An isoleucine in a short C-terminal helix, flanked by an aspartate and a leucine, marks the site considered here on an AbrB/MazE/SpoVT family DNA-binding domain-containing protein from Clostridium. The site also takes in a strand near the target's N-terminus. The binder is a nanobody (VHH) of 120 residues. All structures and binding effects described here are computed, and none is measured.

Target sequence: MEKILAEKRINISFYKRKNGALVTTLYLPPKWLEVIGITENERECFFYIEDKAIKISKEKQSEEAKEKTISFSKTSTKTYLNNKWLEYLGVSEDERSCIIELRKKDITLVKDNGRDILDI

Starting nanobody: QWQLVESGGGLVQAGGSLRLSCTASGFTNQRGASGWYRQTAGNEREWVALISPKDIIRYADSVKGRFTISRDNAKNTVYLQMNSLKPEDTAVYYCTAVIKDDDGDVYLYWGQGTPVTVSS

Computed backbone of the complex, before any changes:
Amino acid sequence: MEKILAEKRINISFYKRKNGALVTTLYLPPKWLEVIGITENERECFFYIEDKAIKISKEKQSEEAKEKTISFSKTSTKTYLNNKWLEYLGVSEDERSCIIELRKKDITLVKDNGRDILDI
Amino acid sequence: QWQLVESGGGLVQAGGSLRLSCTASGFTNQRGASGWYRQTAGNEREWVALISPKDIIRYADSVKGRFTISRDNAKNTVYLQMNSLKPEDTAVYYCTAVIKDDDGDVYLYWGQGTPVTVSS
């Protein structure tokens, strides 16, 4: 198993369209994407769920993995998330706080467990 | 490129001492706490010692009186002096740093870990 290199507490962005559809967005640090091989020129990657975590990797790691493209804009780097996967993780509009973890080969999203490992 | 590098781990007899070092590069790391966590197989990481930018220090109860954290800002290095080591101190020790970037985002960074084994 790869060791954790960095962590960041983030909120999942929730937006409701006029038709009632719920759009969920994860904003990602471009420097972290670069570590795992995802850049503006090579935006394709794989999303999969494992052990109550959503994982993002450059290479396919599971037969269930979904191929996705990361959105790079002038002001943000982002992706849309599967609402059923977020529900499985227990992430909702009322409990939107998550931790993203950087490893050498993936970025992992987990529900924020409330534990603060450093007093900031 | 940012990184934290630990050193100083190894094998030592119970009652012995080790000094761990953690050197930071590529950070503006004066904005948050630094510290040490440890992890045994099958368990979550547990905090061991933390030092704030203003030298406020906290220790886990299990290491108070035996471990001393210190910092050398000129070398961007944080130290953990471990005395009176016990077999239960056997773990992988991780250096951590809390970094606040220019946009105000707060990140927790981890080193790759240095193994410590205390033999009876």

Numbering is sequential along each chain and follows no antibody scheme. Every substitution is in the nanobody, and each mutant is made from and compared with the incumbent, the best design up to that point.

Leu50Arg + Tyr109His alters CDR2 and CDR3 of the starting design, which cannot be placed reliably on the target, so neither original residue has assignable contacts. Predicted affinity falls. The mutant also lacks a dependable binding mode, leaving no structural explanation.

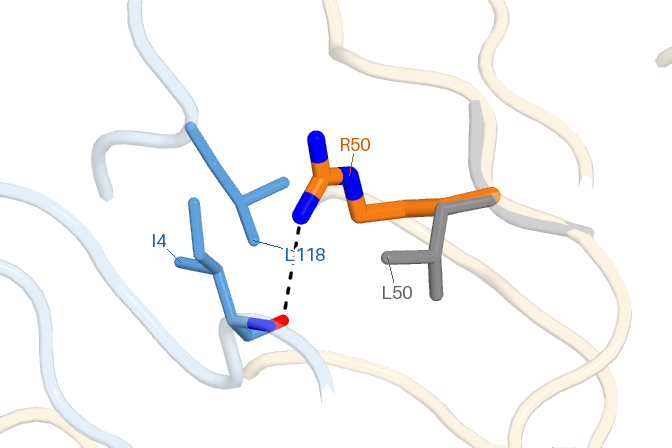
Leu50Arg is shown with the old binder laid onto the new pose, the old side chain in gray, the new one in orange, and target Ile4 and Leu118 in blue. In every panel, a dashed line is a polar contact in that particular model; the text goes by what most predictions agree on, which may be fewer bonds.

Arg58Ile exchanges a charged CDR2 residue, whose partners are likewise undefined, for a branched hydrophobic one. Predicted binding is reduced, and the starting design remains the incumbent. The modelled complex is again too uncertain to say why.

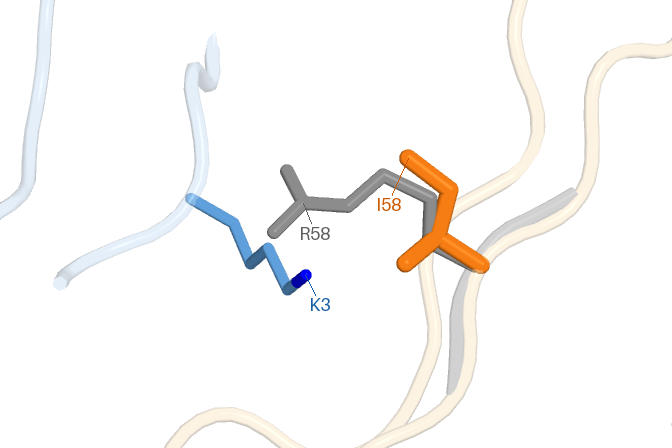
Arg58Ile is shown with target Lys3, the old binder laid onto the new pose.

Val106Asn + Tyr109Trp changes two CDR3 residues with no established contacts. Predicted affinity rises, and this mutant becomes the incumbent. The complex now has a defined arrangement, in which Trp109 rests on target Ala6 and Asn106 grazes target Glu7, Lys8 and Leu118. An amide may suit those charged neighbours better than valine does, and an indole can cover a small alanine, but neither substitution is tested alone.

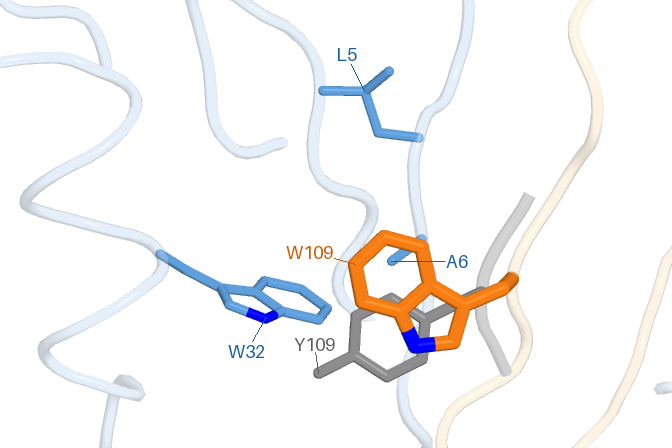
Tyr109Trp is shown with target Leu5, Ala6 and Trp32.

Ala33Val + Arg58Tyr acts at the target's C-terminus, where Ala33 of CDR1 lies against target Ile117 and Ile120, and Arg58 against target Ile120. The result is a predicted loss. No trustworthy placement remains. A branched valine may crowd a space suited to alanine's methyl group, although a contribution from Tyr58 cannot be excluded.

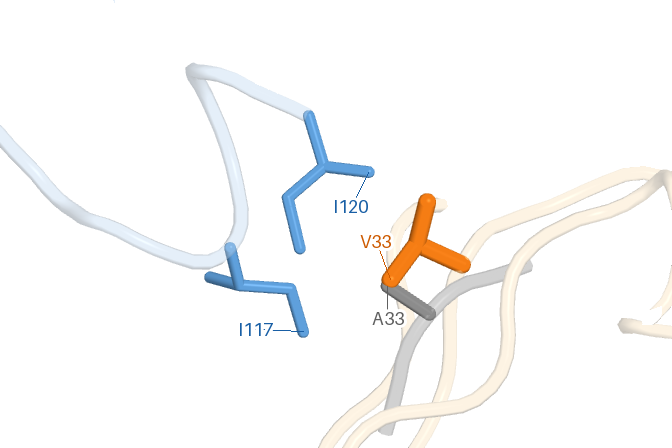
Ala33Val is shown with target Ile117 and Ile120.

Ser34Gly + Leu108Lys replaces a CDR1 serine that just reaches target Ile117 and a CDR3 leucine that contacts target Glu7 and Ile117, with a main-chain hydrogen bond to the glutamate. Predicted affinity falls, and the binding mode becomes uncertain. Lysine could in principle keep the main-chain bond, so a likelier cost is its charge beside a hydrophobic side chain. Glycine may also loosen CDR1.

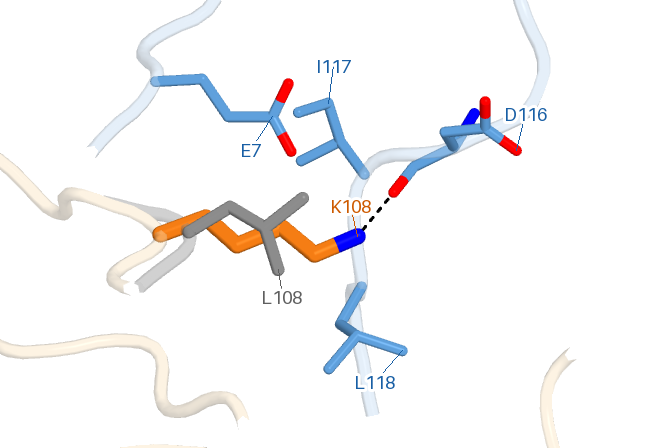
Leu108Lys is shown with target Glu7, Asp116, Ile117 and Leu118.

In Ser52Leu + Asn106Gln, the original CDR2 serine sits against target Ile120, while the asparagine lightly contacts target Glu7, Lys8 and Leu118. Predicted binding is reduced. The new side chains cannot be located on the target with confidence. Both are larger than those they replace, but the pair does not reveal whether either fits poorly by itself.

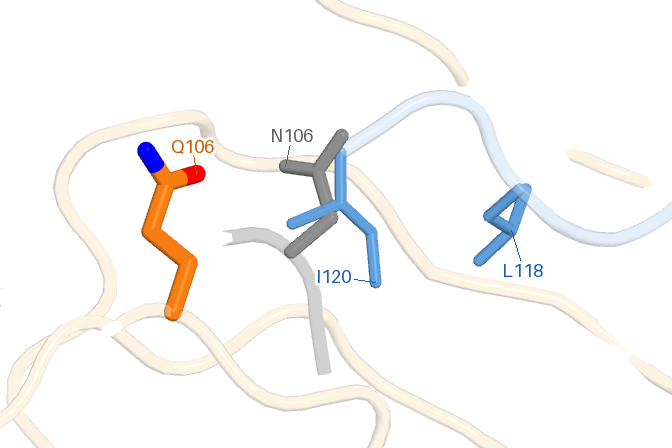
Asn106Gln is shown with target Leu118 and Ile120.

Ala33Tyr + Val98Phe puts aromatic rings at two positions facing target Ile117, with Ala33 also touching target Ile120 and Val98 of CDR3 also touching target Leu118. A large predicted loss follows, and the nanobody has no well-defined position. The small original residues already reach this hydrophobic surface, so there is probably no room for one or both rings.

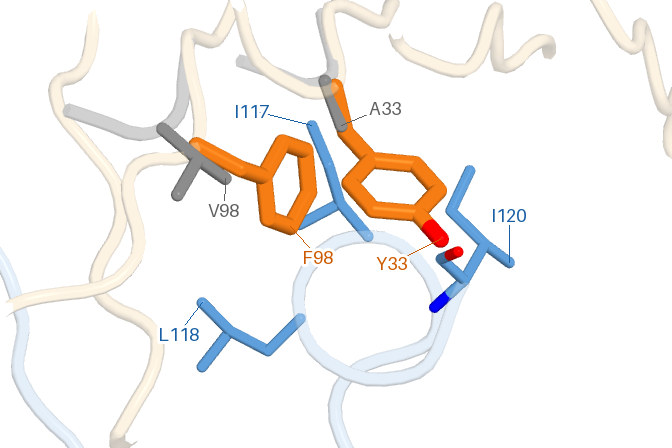
Ala33Tyr + Val98Phe is shown with target Ile117, Leu118 and Ile120, the mutant laid onto the earlier design's pose.

Asp101Tyr + Leu108Arg replaces a CDR3 aspartate that forms a salt bridge with target Lys8, together with the leucine lying on target Glu7 and Ile117. Predicted affinity falls sharply. No reliable complex is obtained, but two costs are plausible: tyrosine cannot sustain the ion pair, and arginine, like lysine before it, brings charge to a partly hydrophobic contact.

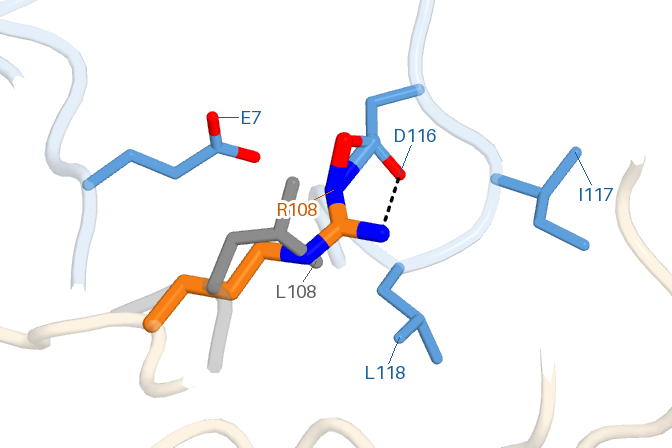
Leu108Arg is shown with target Glu7, Asp116, Ile117 and Leu118.

Gly35Tyr adds a ring at a CDR1 position in marginal contact with target Ile117. Predicted binding is reduced, and the orientation of the nanobody is unresolved. The absence of a side chain here may be what leaves space for the target's helix to approach.

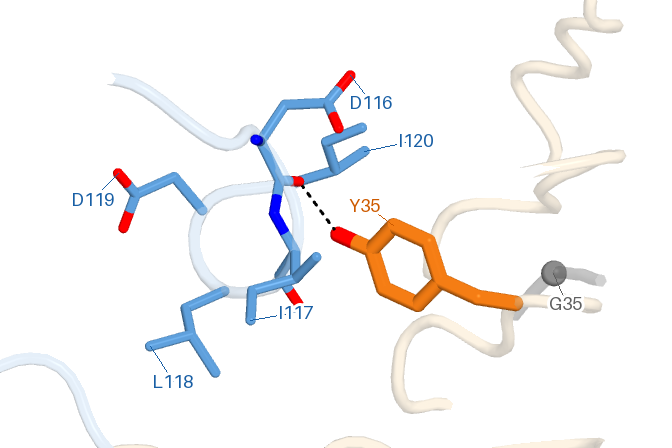
Gly35Tyr is shown with target Asp116, Ile117, Leu118, Asp119 and Ile120.

Asp101Ala removes the carboxylate that pairs with target Lys8. This single substitution gives a predicted loss. The mutant's contacts cannot be assigned, but because alanine adds no bulk, the missing salt bridge is a more likely cause than crowding. The same reasoning could account for part of the loss in the mutant carrying Asp101Tyr.

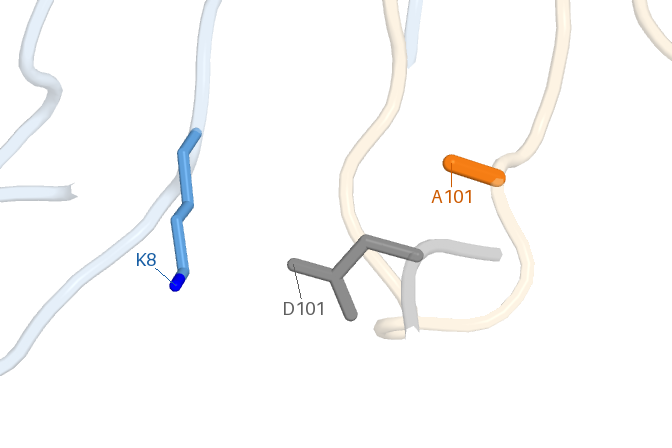
Asp101Ala is shown with target Lys8.

Tyr107Val shortens a CDR3 residue that leans on target Lys8 and Trp32. Predicted binding is greatly improved, and the substitution is carried forward. Val107 keeps the contact with target Lys8 and gives up the tryptophan, while framework Trp110 gains a contact with target Leu5. Valine favors an extended backbone, so it may help this stretch of CDR3 lie along the target's N-terminal strand. A good backbone fit can plausibly outweigh the extra surface that a large side chain covers.

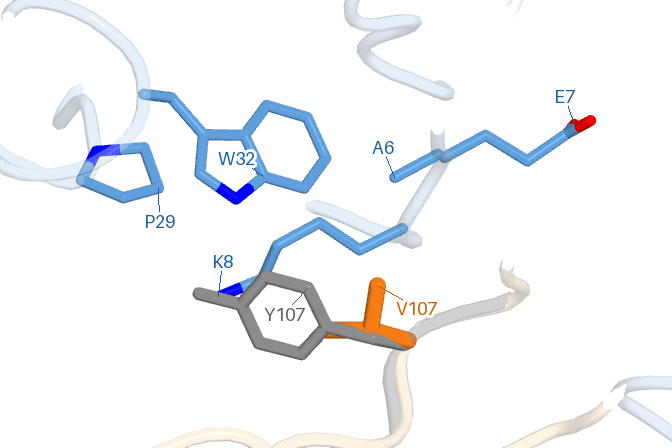
Tyr107Val is shown with target Ala6, Glu7, Lys8, Pro29 and Trp32.

Arg31Ile + Trp109Tyr changes a CDR1 arginine with no persistent target contact and returns the residue on target Ala6 to its starting identity. The pair yields a predicted gain and becomes the incumbent. Tyr109 still covers target Ala6, and Ile31 finds no lasting partner, so the contacts do not explain the gain. Either ring can evidently make the alanine contact in the model, but the separate effects of the two substitutions are unknown.

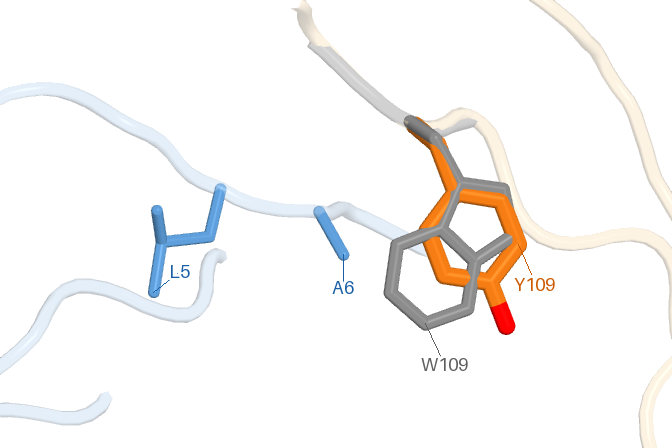
Trp109Tyr is shown with target Leu5 and Ala6.

Ser34Val + Arg58Tyr involves two residues that, in this incumbent, only brush target Ile117 and Ile120, respectively. Predicted binding is essentially unchanged, and the incumbent is kept. Val34 remains in slight contact with target Ile117. Tyr58 settles against target Ile120 as Ala33 loses its contact there, which suggests that one interaction is traded for another.

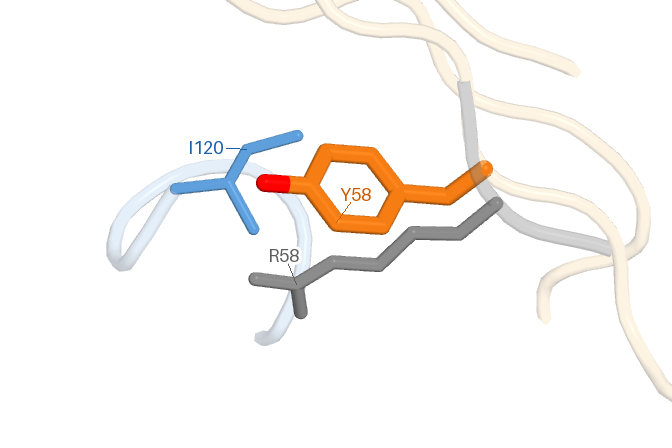
Arg58Tyr is shown with target Ile120.

Asn106Asp places a negative charge at a position that skims target Lys8 and Leu118. Predicted affinity falls. Asp106 makes only glancing contact with target Lys8 and Ile117, forming no salt bridge. Elsewhere, nanobody Trp2 gains a contact with target Leu102, while nanobody Trp47 and Leu50 lose their hold on target Asp116, including the tryptophan's hydrogen bond. An additional unpaired carboxylate may be unfavorable in a loop already rich in aspartates.

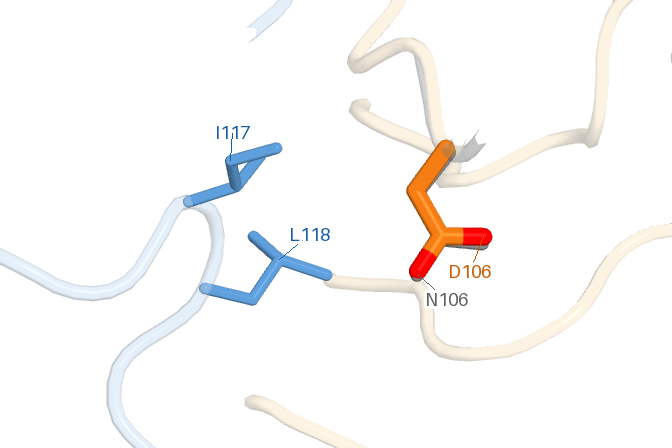
Asn106Asp is shown with target Ile117 and Leu118.

Ala33Gly deletes the methyl group that meets target Ile120. Predicted binding is reduced. Gly33 has no stable contact, and packing is also lost between nanobody Leu50 and target Ile120 and between nanobody Trp47 and target Asp116. Taken with the valine and tyrosine mutants, this suggests that alanine is about the size the position accommodates, although both larger residues came with a second substitution.

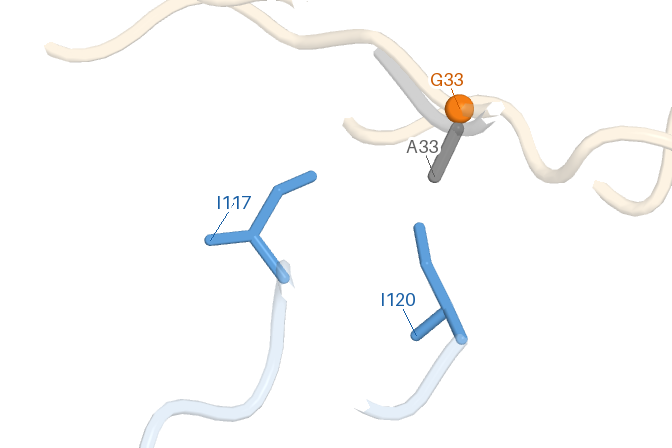
Ala33Gly is shown with target Ile117 and Ile120.

Ser52Leu, now on its own, enlarges the CDR2 residue that abuts target Ile120. Predicted affinity stays about the same, and the substitution is not retained. Leu52 only grazes target Ile117 and Ile120. Nanobody Pro53 gains a contact with target Ile120, whereas Trp47 and Leu50 lose their interactions with target Asp116. These changes may offset each other, and they indicate that losing the aspartate contacts need not by itself lower predicted affinity.

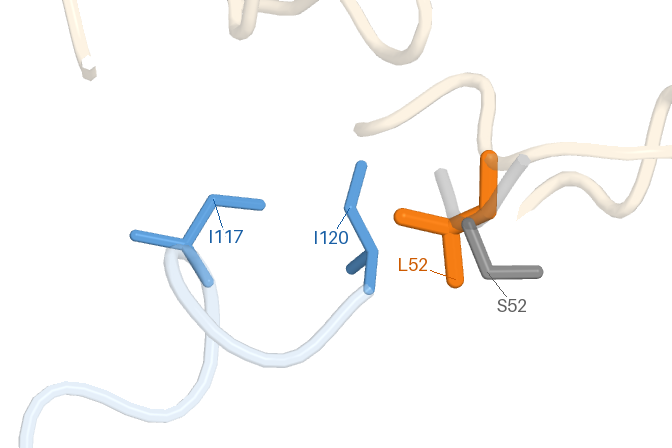
Ser52Leu is shown with target Ile117 and Ile120.

The best design overall is the incumbent produced by Arg31Ile + Trp109Tyr. It differs from the start by Arg31Ile + Val106Asn + Tyr107Val, position 109 having returned to tyrosine. Its predicted binding is greatly improved over that of the start, and its interface is modelled with confidence.

Final nanobody: QWQLVESGGGLVQAGGSLRLSCTASGFTNQIGASGWYRQTAGNEREWVALISPKDIIRYADSVKGRFTISRDNAKNTVYLQMNSLKPEDTAVYYCTAVIKDDDGDNVLYWGQGTPVTVSS

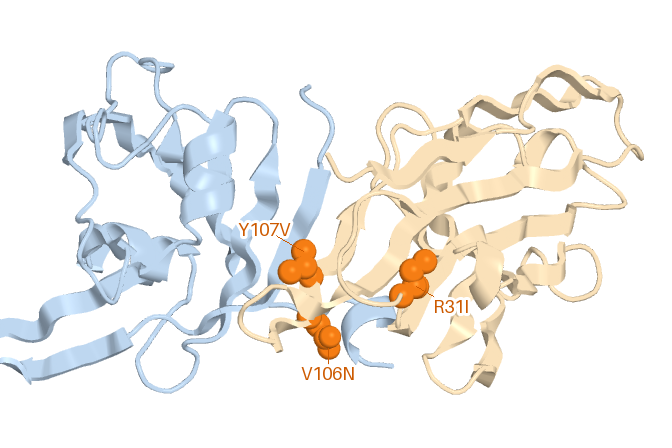
The whole final complex is shown with the target in pale blue, the nanobody in pale orange, and the side chains that differ from the start as orange spheres.

The predictions favor a binder that engages both the target's N-terminal strand and its hydrophobic C-terminus. Along the strand, nanobody Leu108 and Trp110 make main-chain hydrogen bonds with target Glu7 and Leu5, respectively, and an aromatic residue at 109 covers target Ala6. Framework Trp2, Arg45 and Gln112 extend the interface over target Leu5, Ile4 and Lys3, though their contributions are untested. Valine is strongly preferred to tyrosine at binder position 107, and neutral asparagine is preferred to aspartate at 106. Acidic residues appear useful where they pair with a lysine: Asp101 and Asp105 with target Lys8, and Asp102 with target Lys31, of which only Asp101 is probed directly.

Against target Ile117, Leu118 and Ile120, the predictions favor small or aliphatic side chains, namely Ala33, Leu50, Val98 and Leu108. Framework Tyr37 adds a contact with target Ile117, and Trp47 hydrogen-bonds to target Asp116. Larger hydrophobic residues at binder positions 34, 52 and 58 bring no predicted gain in the mutants examined. Single substitutions argue against a ring at 35 and against removing the methyl group at 33 or the carboxylate at 101. Paired substitutions suggest, less certainly, avoiding extra bulk at 33 and 98 and positive charge at 108.